Target, the bacterial 3-deoxy-D-manno-octulosonate 8-phosphate phosphatase KdsC: MDYNINSIKMIISDIDGVWTDGCVYIGNENYEMKKFNVNDGAGVALLRVSGIMLALISGRKSVATELRAAELKIEDVYNGTLNKIIPYEELKLKYNLKDSEIAYVGDDLIDIPVMEKVAVPIATQNAVDLCKKASVHTTSKSGGDGAFREAVEWILTEQGRLEQVILELKNKVLDLK

Starting minibinder: SEEHREELEYLIELLREQKEAVVRIARKLREAIESGASEIEINLAAEVYEVSIAQVERLKRLIVIAAKRVAASQ

All structures and binding outcomes here are computed predictions, not measurements.

## Round 1: Y10W and R58I

Binder Tyr10, on helix 1, rests against target Glu89. Binder Arg58, on helix 2, contacts target Tyr78 and Ile86 and forms a salt bridge with Glu90. What do Y10W and R58I do?

Result: The variant scores below the starting design, which remains the current lead. It cannot be placed reliably on the target, and the two changes' effects cannot be separated.

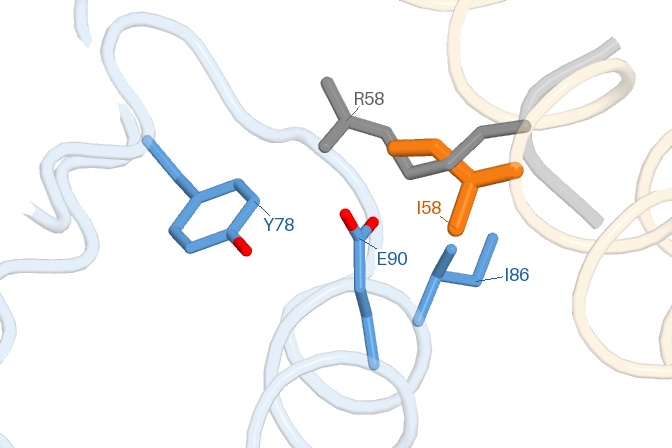
R58I beside target Tyr78, Ile86 and Glu90, with the old side chain gray, the new one orange and target residues blue. Each close-up shows one of several predicted models, with close polar atoms joined by dashes; some don't hold up in repeat predictions, and the text doesn't count them.

## Round 2: E7K and A54R

Binder Glu7, on helix 1, grazes target Leu93, while Ala54, on helix 2, has no steady target contact. What if both turn positive with E7K and A54R?

Result: The modelled interaction gets stronger, and both changes are kept. Lys7 forms a salt bridge with target Glu89, a likely benefit despite the target's positive Lys92 nearby. Arg54 finds no partner. Binder Gln55 gains a hydrogen bond to the backbone of target Asn83, and binder Arg69 moves its hydrogen bond from target Asn96 to the Leu93 backbone.

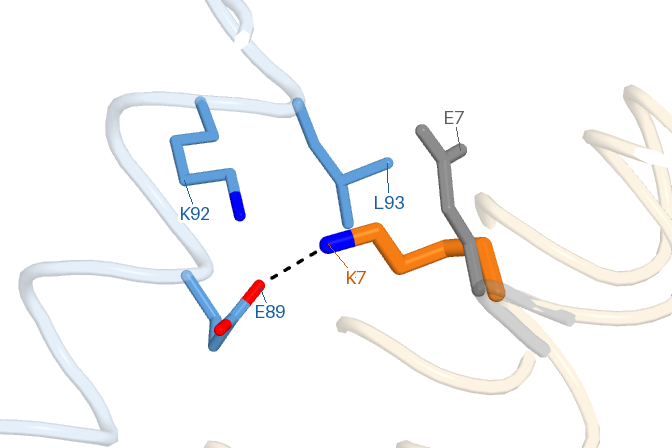
E7K with target Glu89, Lys92 and Leu93.

## Round 3: I25Y and L44E

Neither Ile25 on binder helix 1 nor Leu44 on helix 2 steadily touches the target. Do I25Y and L44E matter?

Result: A predicted gain makes this the current lead. Tyr25 just reaches Leu82 in a target loop, and Glu44 stays out of contact. So light a touch does not clearly explain the gain.

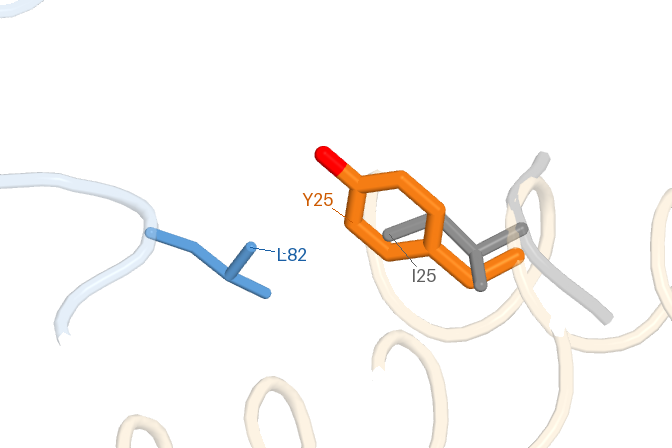
I25Y with target Leu82.

## Round 4: V48N and L62M

On binder helix 2, Val48 lies against target Leu82, and Leu62 against target Glu90 and Leu93. How do V48N and L62M fare?

Result: The pair is predicted to stabilize the complex and is carried forward. Asn48 still meets Leu82, while Met62 keeps both partners and adds target Glu89. Binder Ile65 now rests on Leu93, although binder Leu11 and Arg58 stop packing against Glu89 and Glu90, respectively. Flexible methionine may fit the target helix better, but its share is not isolated.

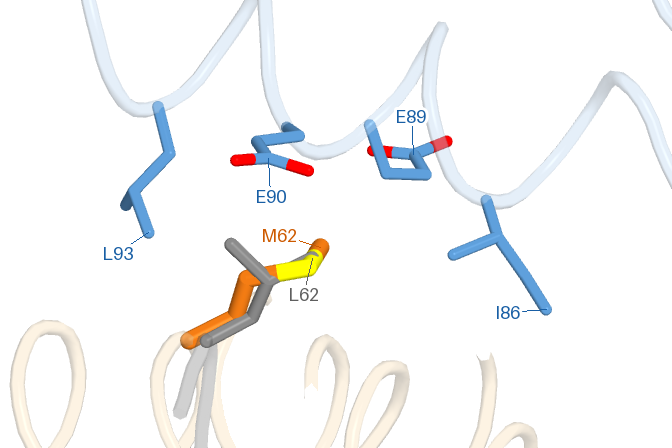
L62M with target Ile86, Glu89, Glu90 and Leu93.

## Round 5: K7Q and K19R

Binder Lys7 pairs with target Glu89 and sits near target Lys92, whereas binder Lys19 has no steady contact. What follows from K7Q and K19R?

Result: Predicted binding is about the same, so the current lead stays. Gln7 only brushes target Leu93, and binder Gln55 loses its bond to the target's Asn83 backbone. Relief from Lys92 repulsion may offset the lost salt bridge.

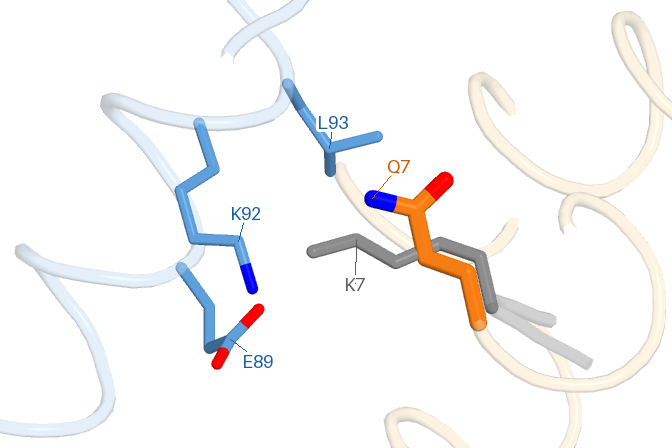
K7Q with target Glu89, Lys92 and Leu93.

## Round 6: Y25F and R69K

Binder Tyr25 now lies against target Leu82, and binder Arg69 contacts target Leu93 and hydrogen-bonds to its backbone. What comes of the conservative changes Y25F and R69K?

Result: The modelled interaction gets weaker, and neither change is kept. Phe25 holds on to Leu82, but Lys69 only skims target Leu93 and Asn96. Losing arginine's packing and backbone bond is a plausible cause.

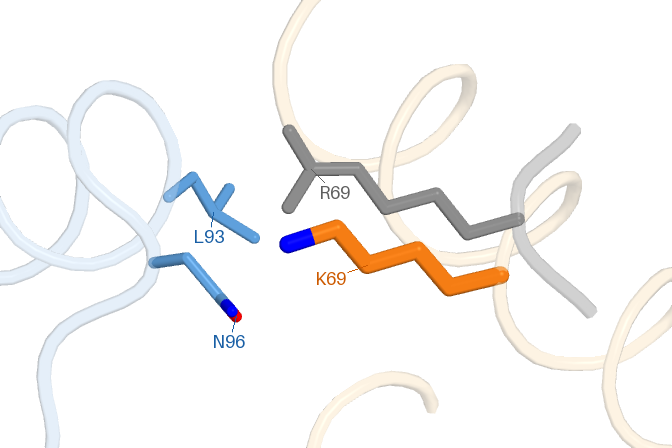
R69K with target Leu93 and Asn96.

## Round 7: R58I and R69I

Binder Arg58 touches target Tyr78 and pairs with Glu90, while binder Arg69 holds target Leu93. What happens when R58I and R69I make both hydrophobic?

Result: The predicted loss is large, and the current lead stands. Ile58 contacts target Ile86 in place of the old partners, and Ile69 hardly reaches Leu93. Isoleucine's side chain can make neither the salt bridge nor the hydrogen bond, and losing both together may be costly.

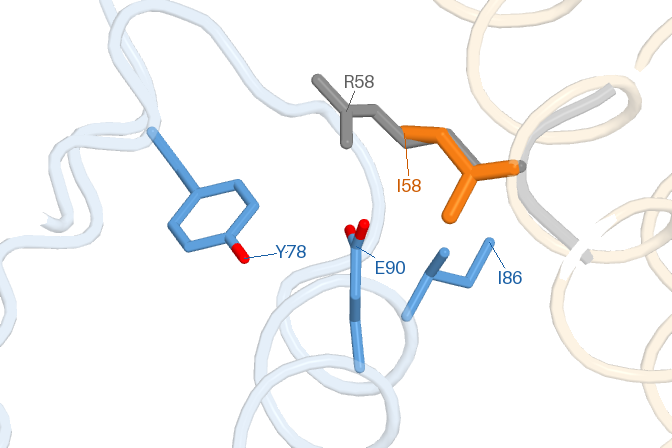
R58I with target Tyr78, Ile86 and Glu90.

## Round 8: R58I and R69F

The same binder arginines engage target Tyr78, Glu90 and Leu93. How does R58I do alongside the aromatic change R69F?

Result: This variant scores far below the current lead. Ile58 meets target Ile86 and Glu90, Phe69 lies against Leu93, and binder Arg61 takes up a salt bridge with Glu90. These contacts do not compensate, which suggests that Arg69's backbone hydrogen bond matters.

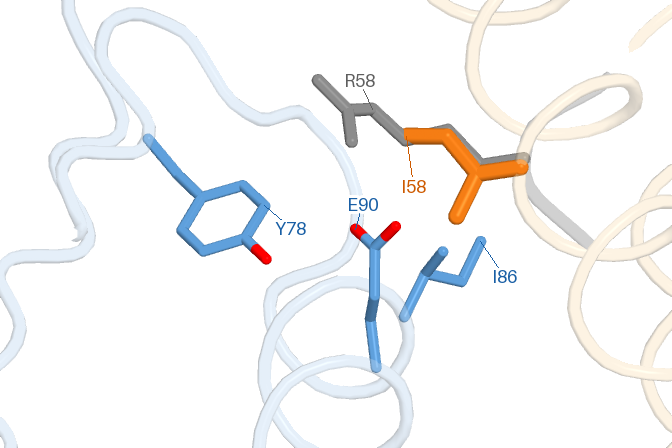
R58I beside target Tyr78, Ile86 and Glu90.

## Round 9: E3D and M62Y

Binder Glu3, early in helix 1, grazes target Lys98, and binder Met62 sits among target Glu89, Glu90 and Leu93. What is the effect of E3D and M62Y?

Result: They are predicted to destabilize the complex greatly and are dropped. No dependable binding arrangement emerges. A rigid ring may not fit where methionine does, though there are no contacts to confirm this.

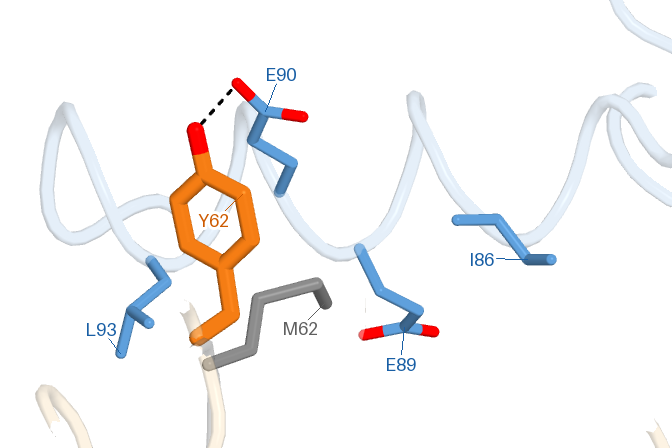
M62Y with target Ile86, Glu89, Glu90 and Leu93.

## Round 10: K7Y and R58E

Binder Lys7 forms a salt bridge with target Glu89, near Lys92. Binder Arg58 forms another with target Glu90 and touches Tyr78. What do K7Y and R58E bring?

Result: The variant scores above the current lead and replaces it. Tyr7 hydrogen-bonds to Glu89 and lies against both it and target Leu93. Binder Tyr10 gains hydrogen bonds to target Glu89 and Lys117, and binder Gln18 to target Asn83, while binder Ile65 loses its packing on Leu93. Glu58 sits near the like-charged Glu90, so the added helix 1 contacts probably outweigh some repulsion.

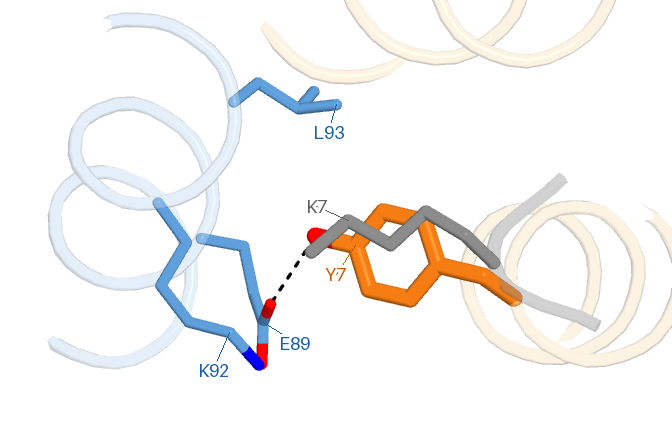
K7Y with target Glu89, Lys92 and Leu93.

## Round 11: L59W and M62R

On binder helix 2, Leu59 covers target Ile86, and Met62 spans target Glu89, Glu90 and Leu93. How does the complex respond to L59W and M62R?

Result: The modelled interaction gets much weaker, so both are discarded. The binder's position becomes uncertain. Tryptophan may crowd Ile86, or arginine may suit this packed site poorly despite the nearby glutamates.

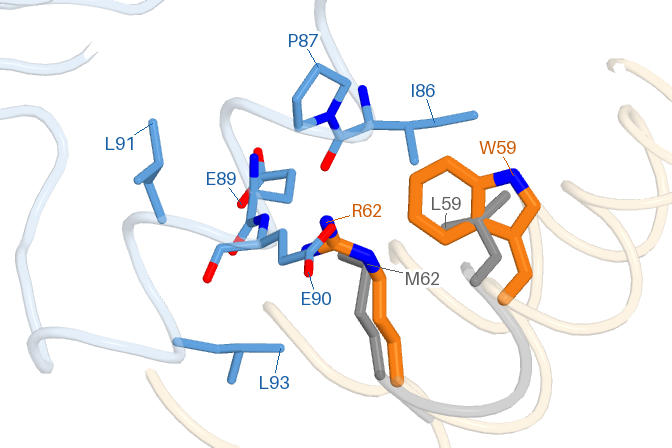
M62R and L59W laid onto the earlier design's pose, with target Ile86, Glu89, Glu90 and Leu93 among the residues drawn.

## Round 12: V23A and V51A

Binder Val23, on helix 1, has no steady target contact, and Val51, on helix 2, touches target Leu82. What if V23A and V51A shorten both?

Result: A large predicted loss leaves the current lead in place. The variant has no reliable placement. Alanine may be too short to cover Leu82, although an effect on the binder's own fold is also possible.

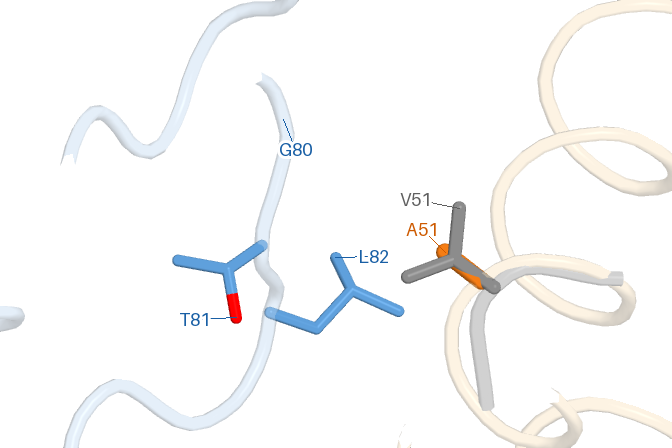
V51A laid onto the earlier design's pose, with target Gly80, Thr81 and Leu82.

## Round 13: Y10Q and I65L

Binder Tyr10 rests on target Glu89 and hydrogen-bonds to it and Lys117, while binder Ile65 brushes target Leu93. Where do Y10Q and I65L leave the design?

Result: It scores far below the current lead and yields no trustworthy bound structure. Glutamine probably lacks the reach and flat surface of tyrosine, though I65L may contribute.

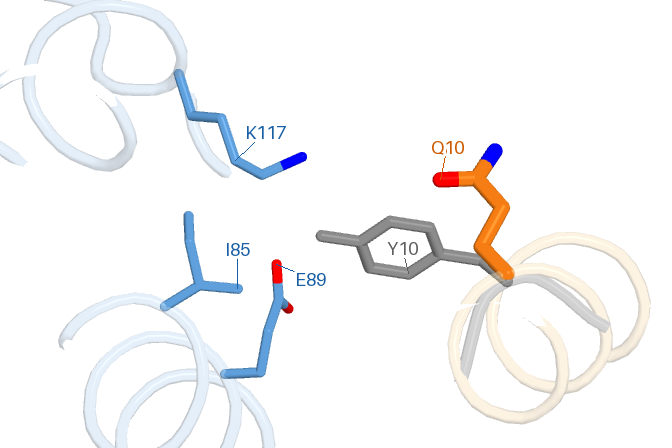
Y10Q laid onto the earlier design's pose, with target Ile85, Glu89 and Lys117.

## Round 14: L14F and Q18T

On binder helix 1, Leu14 meets target Ile85, while Gln18 contacts target Ile86 and hydrogen-bonds to Asn83. What happens with L14F and Q18T?

Result: The pair is predicted to destabilize the complex severely and is not kept. Phe14 touches both isoleucines, but Thr18 loses the Asn83 bond and scarcely meets Ile86. Threonine seems too short, and the ring's bulk may carry its own cost.

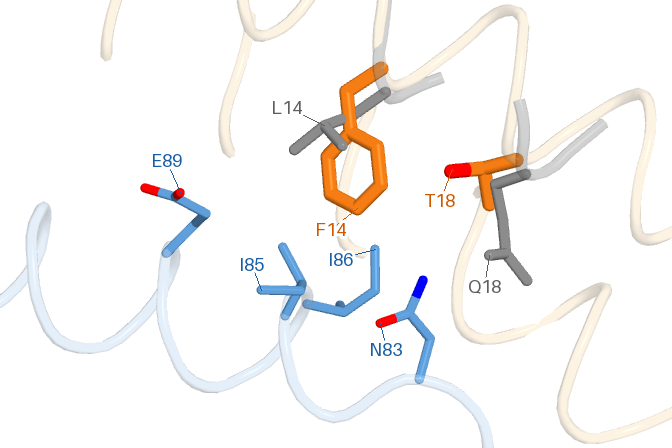
L14F and Q18T with target Asn83, Ile85, Ile86 and Glu89.

## Round 15: E58L and L59P

Binder Glu58 sits near the target's negative Glu90, and its neighbor Leu59 covers target Ile86. How do E58L and L59P compare?

Result: The predicted loss is large, and both are dropped. Both new residues contact Ile86, and Leu58 also meets Glu90. Despite some added contacts elsewhere, binder Tyr10 loses its bond to target Lys117, and binder Gln18 lets go of target Asn83 and Ile86. Proline likely distorts helix 2, unsettling the wider interface.

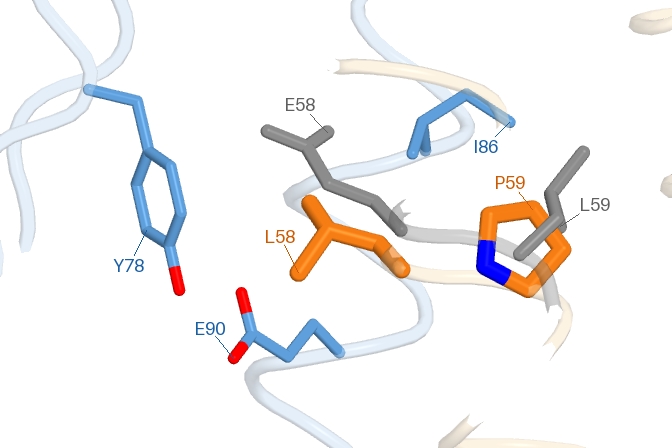
E58L and L59P with target Tyr78, Ile86 and Glu90.

## Round 16: Y10Q and L14A

Binder Tyr10 bonds to target Glu89 and Lys117, and Leu14, a helical turn away, rests on target Ile85. What do the smaller side chains of Y10Q and L14A do?

Result: The modelled interaction gets far weaker, and the current lead holds. The binder takes up no dependable position, perhaps because helix 1 loses too much contact surface.

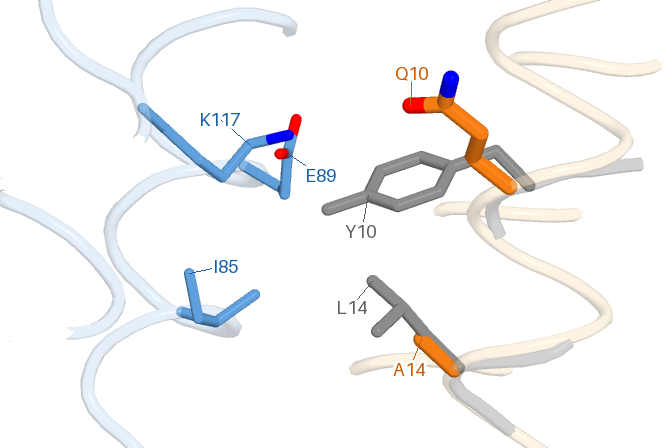
Y10Q and L14A laid onto the earlier design's pose, with target Ile85, Glu89 and Lys117.

## Round 17: Q18L and L59F

Binder Gln18 and Leu59 both touch target Ile86, and Gln18 also bonds to target Asn83. What comes of Q18L and L59F?

Result: The variant scores far below the current lead. Both replacements still touch Ile86, but Leu18 cannot make the side-chain hydrogen bond, and binder Gln55 loses its hold on Asn83 too. Hydrophobic contact apparently cannot replace these polar links.

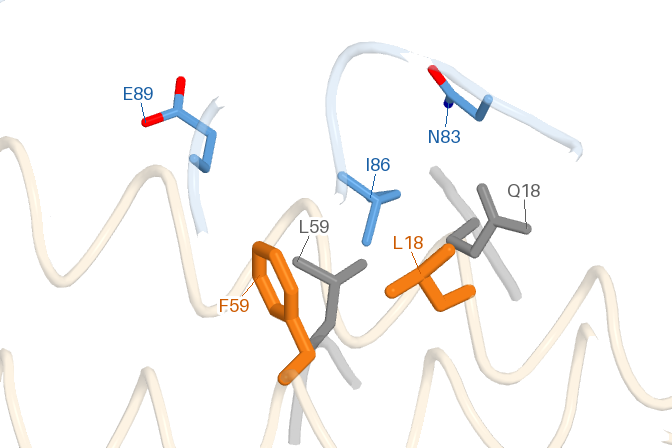
Q18L and L59F with target Asn83, Ile86 and Glu89.

## Round 18: V51L and Q55M

Binder Val51 meets target Leu82. Binder Gln55 hydrogen-bonds to target Thr81 and the Asn83 backbone, and lies against Asn83 and Ile86. What follows from V51L and Q55M?

Result: There is a large predicted loss, and neither change is kept. The binder shifts, Leu51 has no steady contact, and Met55 retains only Ile86. Glutamine's hydrogen bonds probably help align the binder with the target loop.

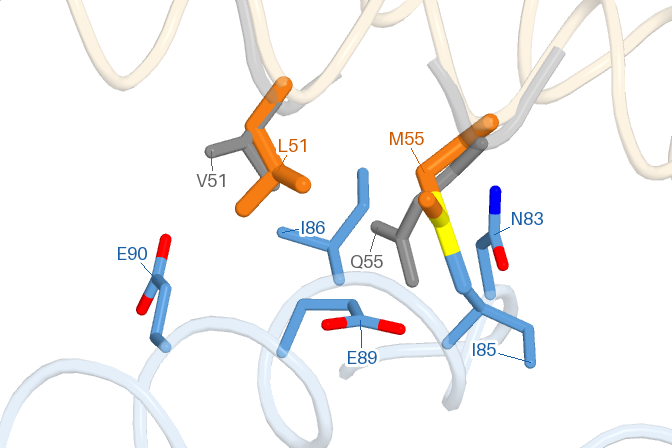
Q55M and V51L with target Asn83, Ile85, Ile86, Glu89 and Glu90, the old binder laid onto the new pose.

## Which design ranks highest?

The round 10 design scores far above the start and differs from it by E7Y, I25Y, L44E, V48N, A54R, R58E and L62M.

Its sequence: SEEHREYLEYLIELLREQKEAVVRYARKLREAIESGASEIEINEAAENYEVSIRQVEELKRMIVIAAKRVAASQ

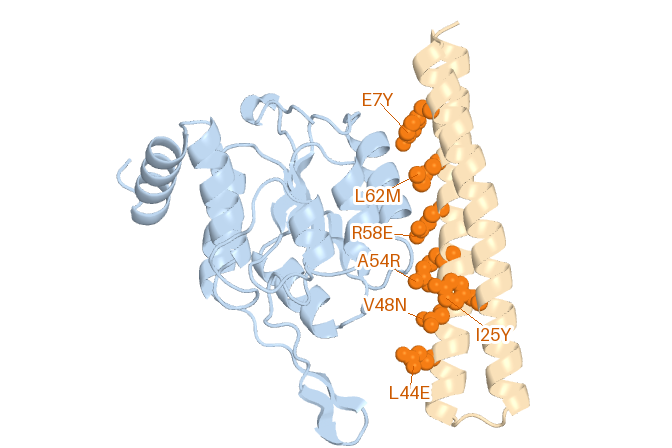
The whole final complex, with the target pale blue, the binder pale orange and side chains that differ from the start as orange spheres.

## What does this target want from a binder?

Because the changes come in pairs, preferences at single positions are inferences. Along the target helix, the predictions favor binder tyrosines at 7 and 10, which combine packing with hydrogen bonds to target Glu89. They also favor medium-sized hydrophobic side chains: binder Leu14 on target Ile85, Leu59 on target Ile86, and Met62 across target Glu89, Glu90 and Leu93. Binder Arg69 adds a hydrogen bond to the Leu93 backbone, whereas a salt bridge from position 58 appears dispensable.

At the target loop, the predictions favor binder Gln18 and Gln55 for hydrogen bonds to target Asn83, with Gln55 also reaching Thr81. Binder Tyr25, Asn48 and Val51 gather around target Leu82.

The predictions argue against aromatic bulk at binder positions 14, 59 and 62, proline within helix 2, smaller side chains at 10, 14 and 51, and giving up the hydrogen bonds at 18, 55 and 69.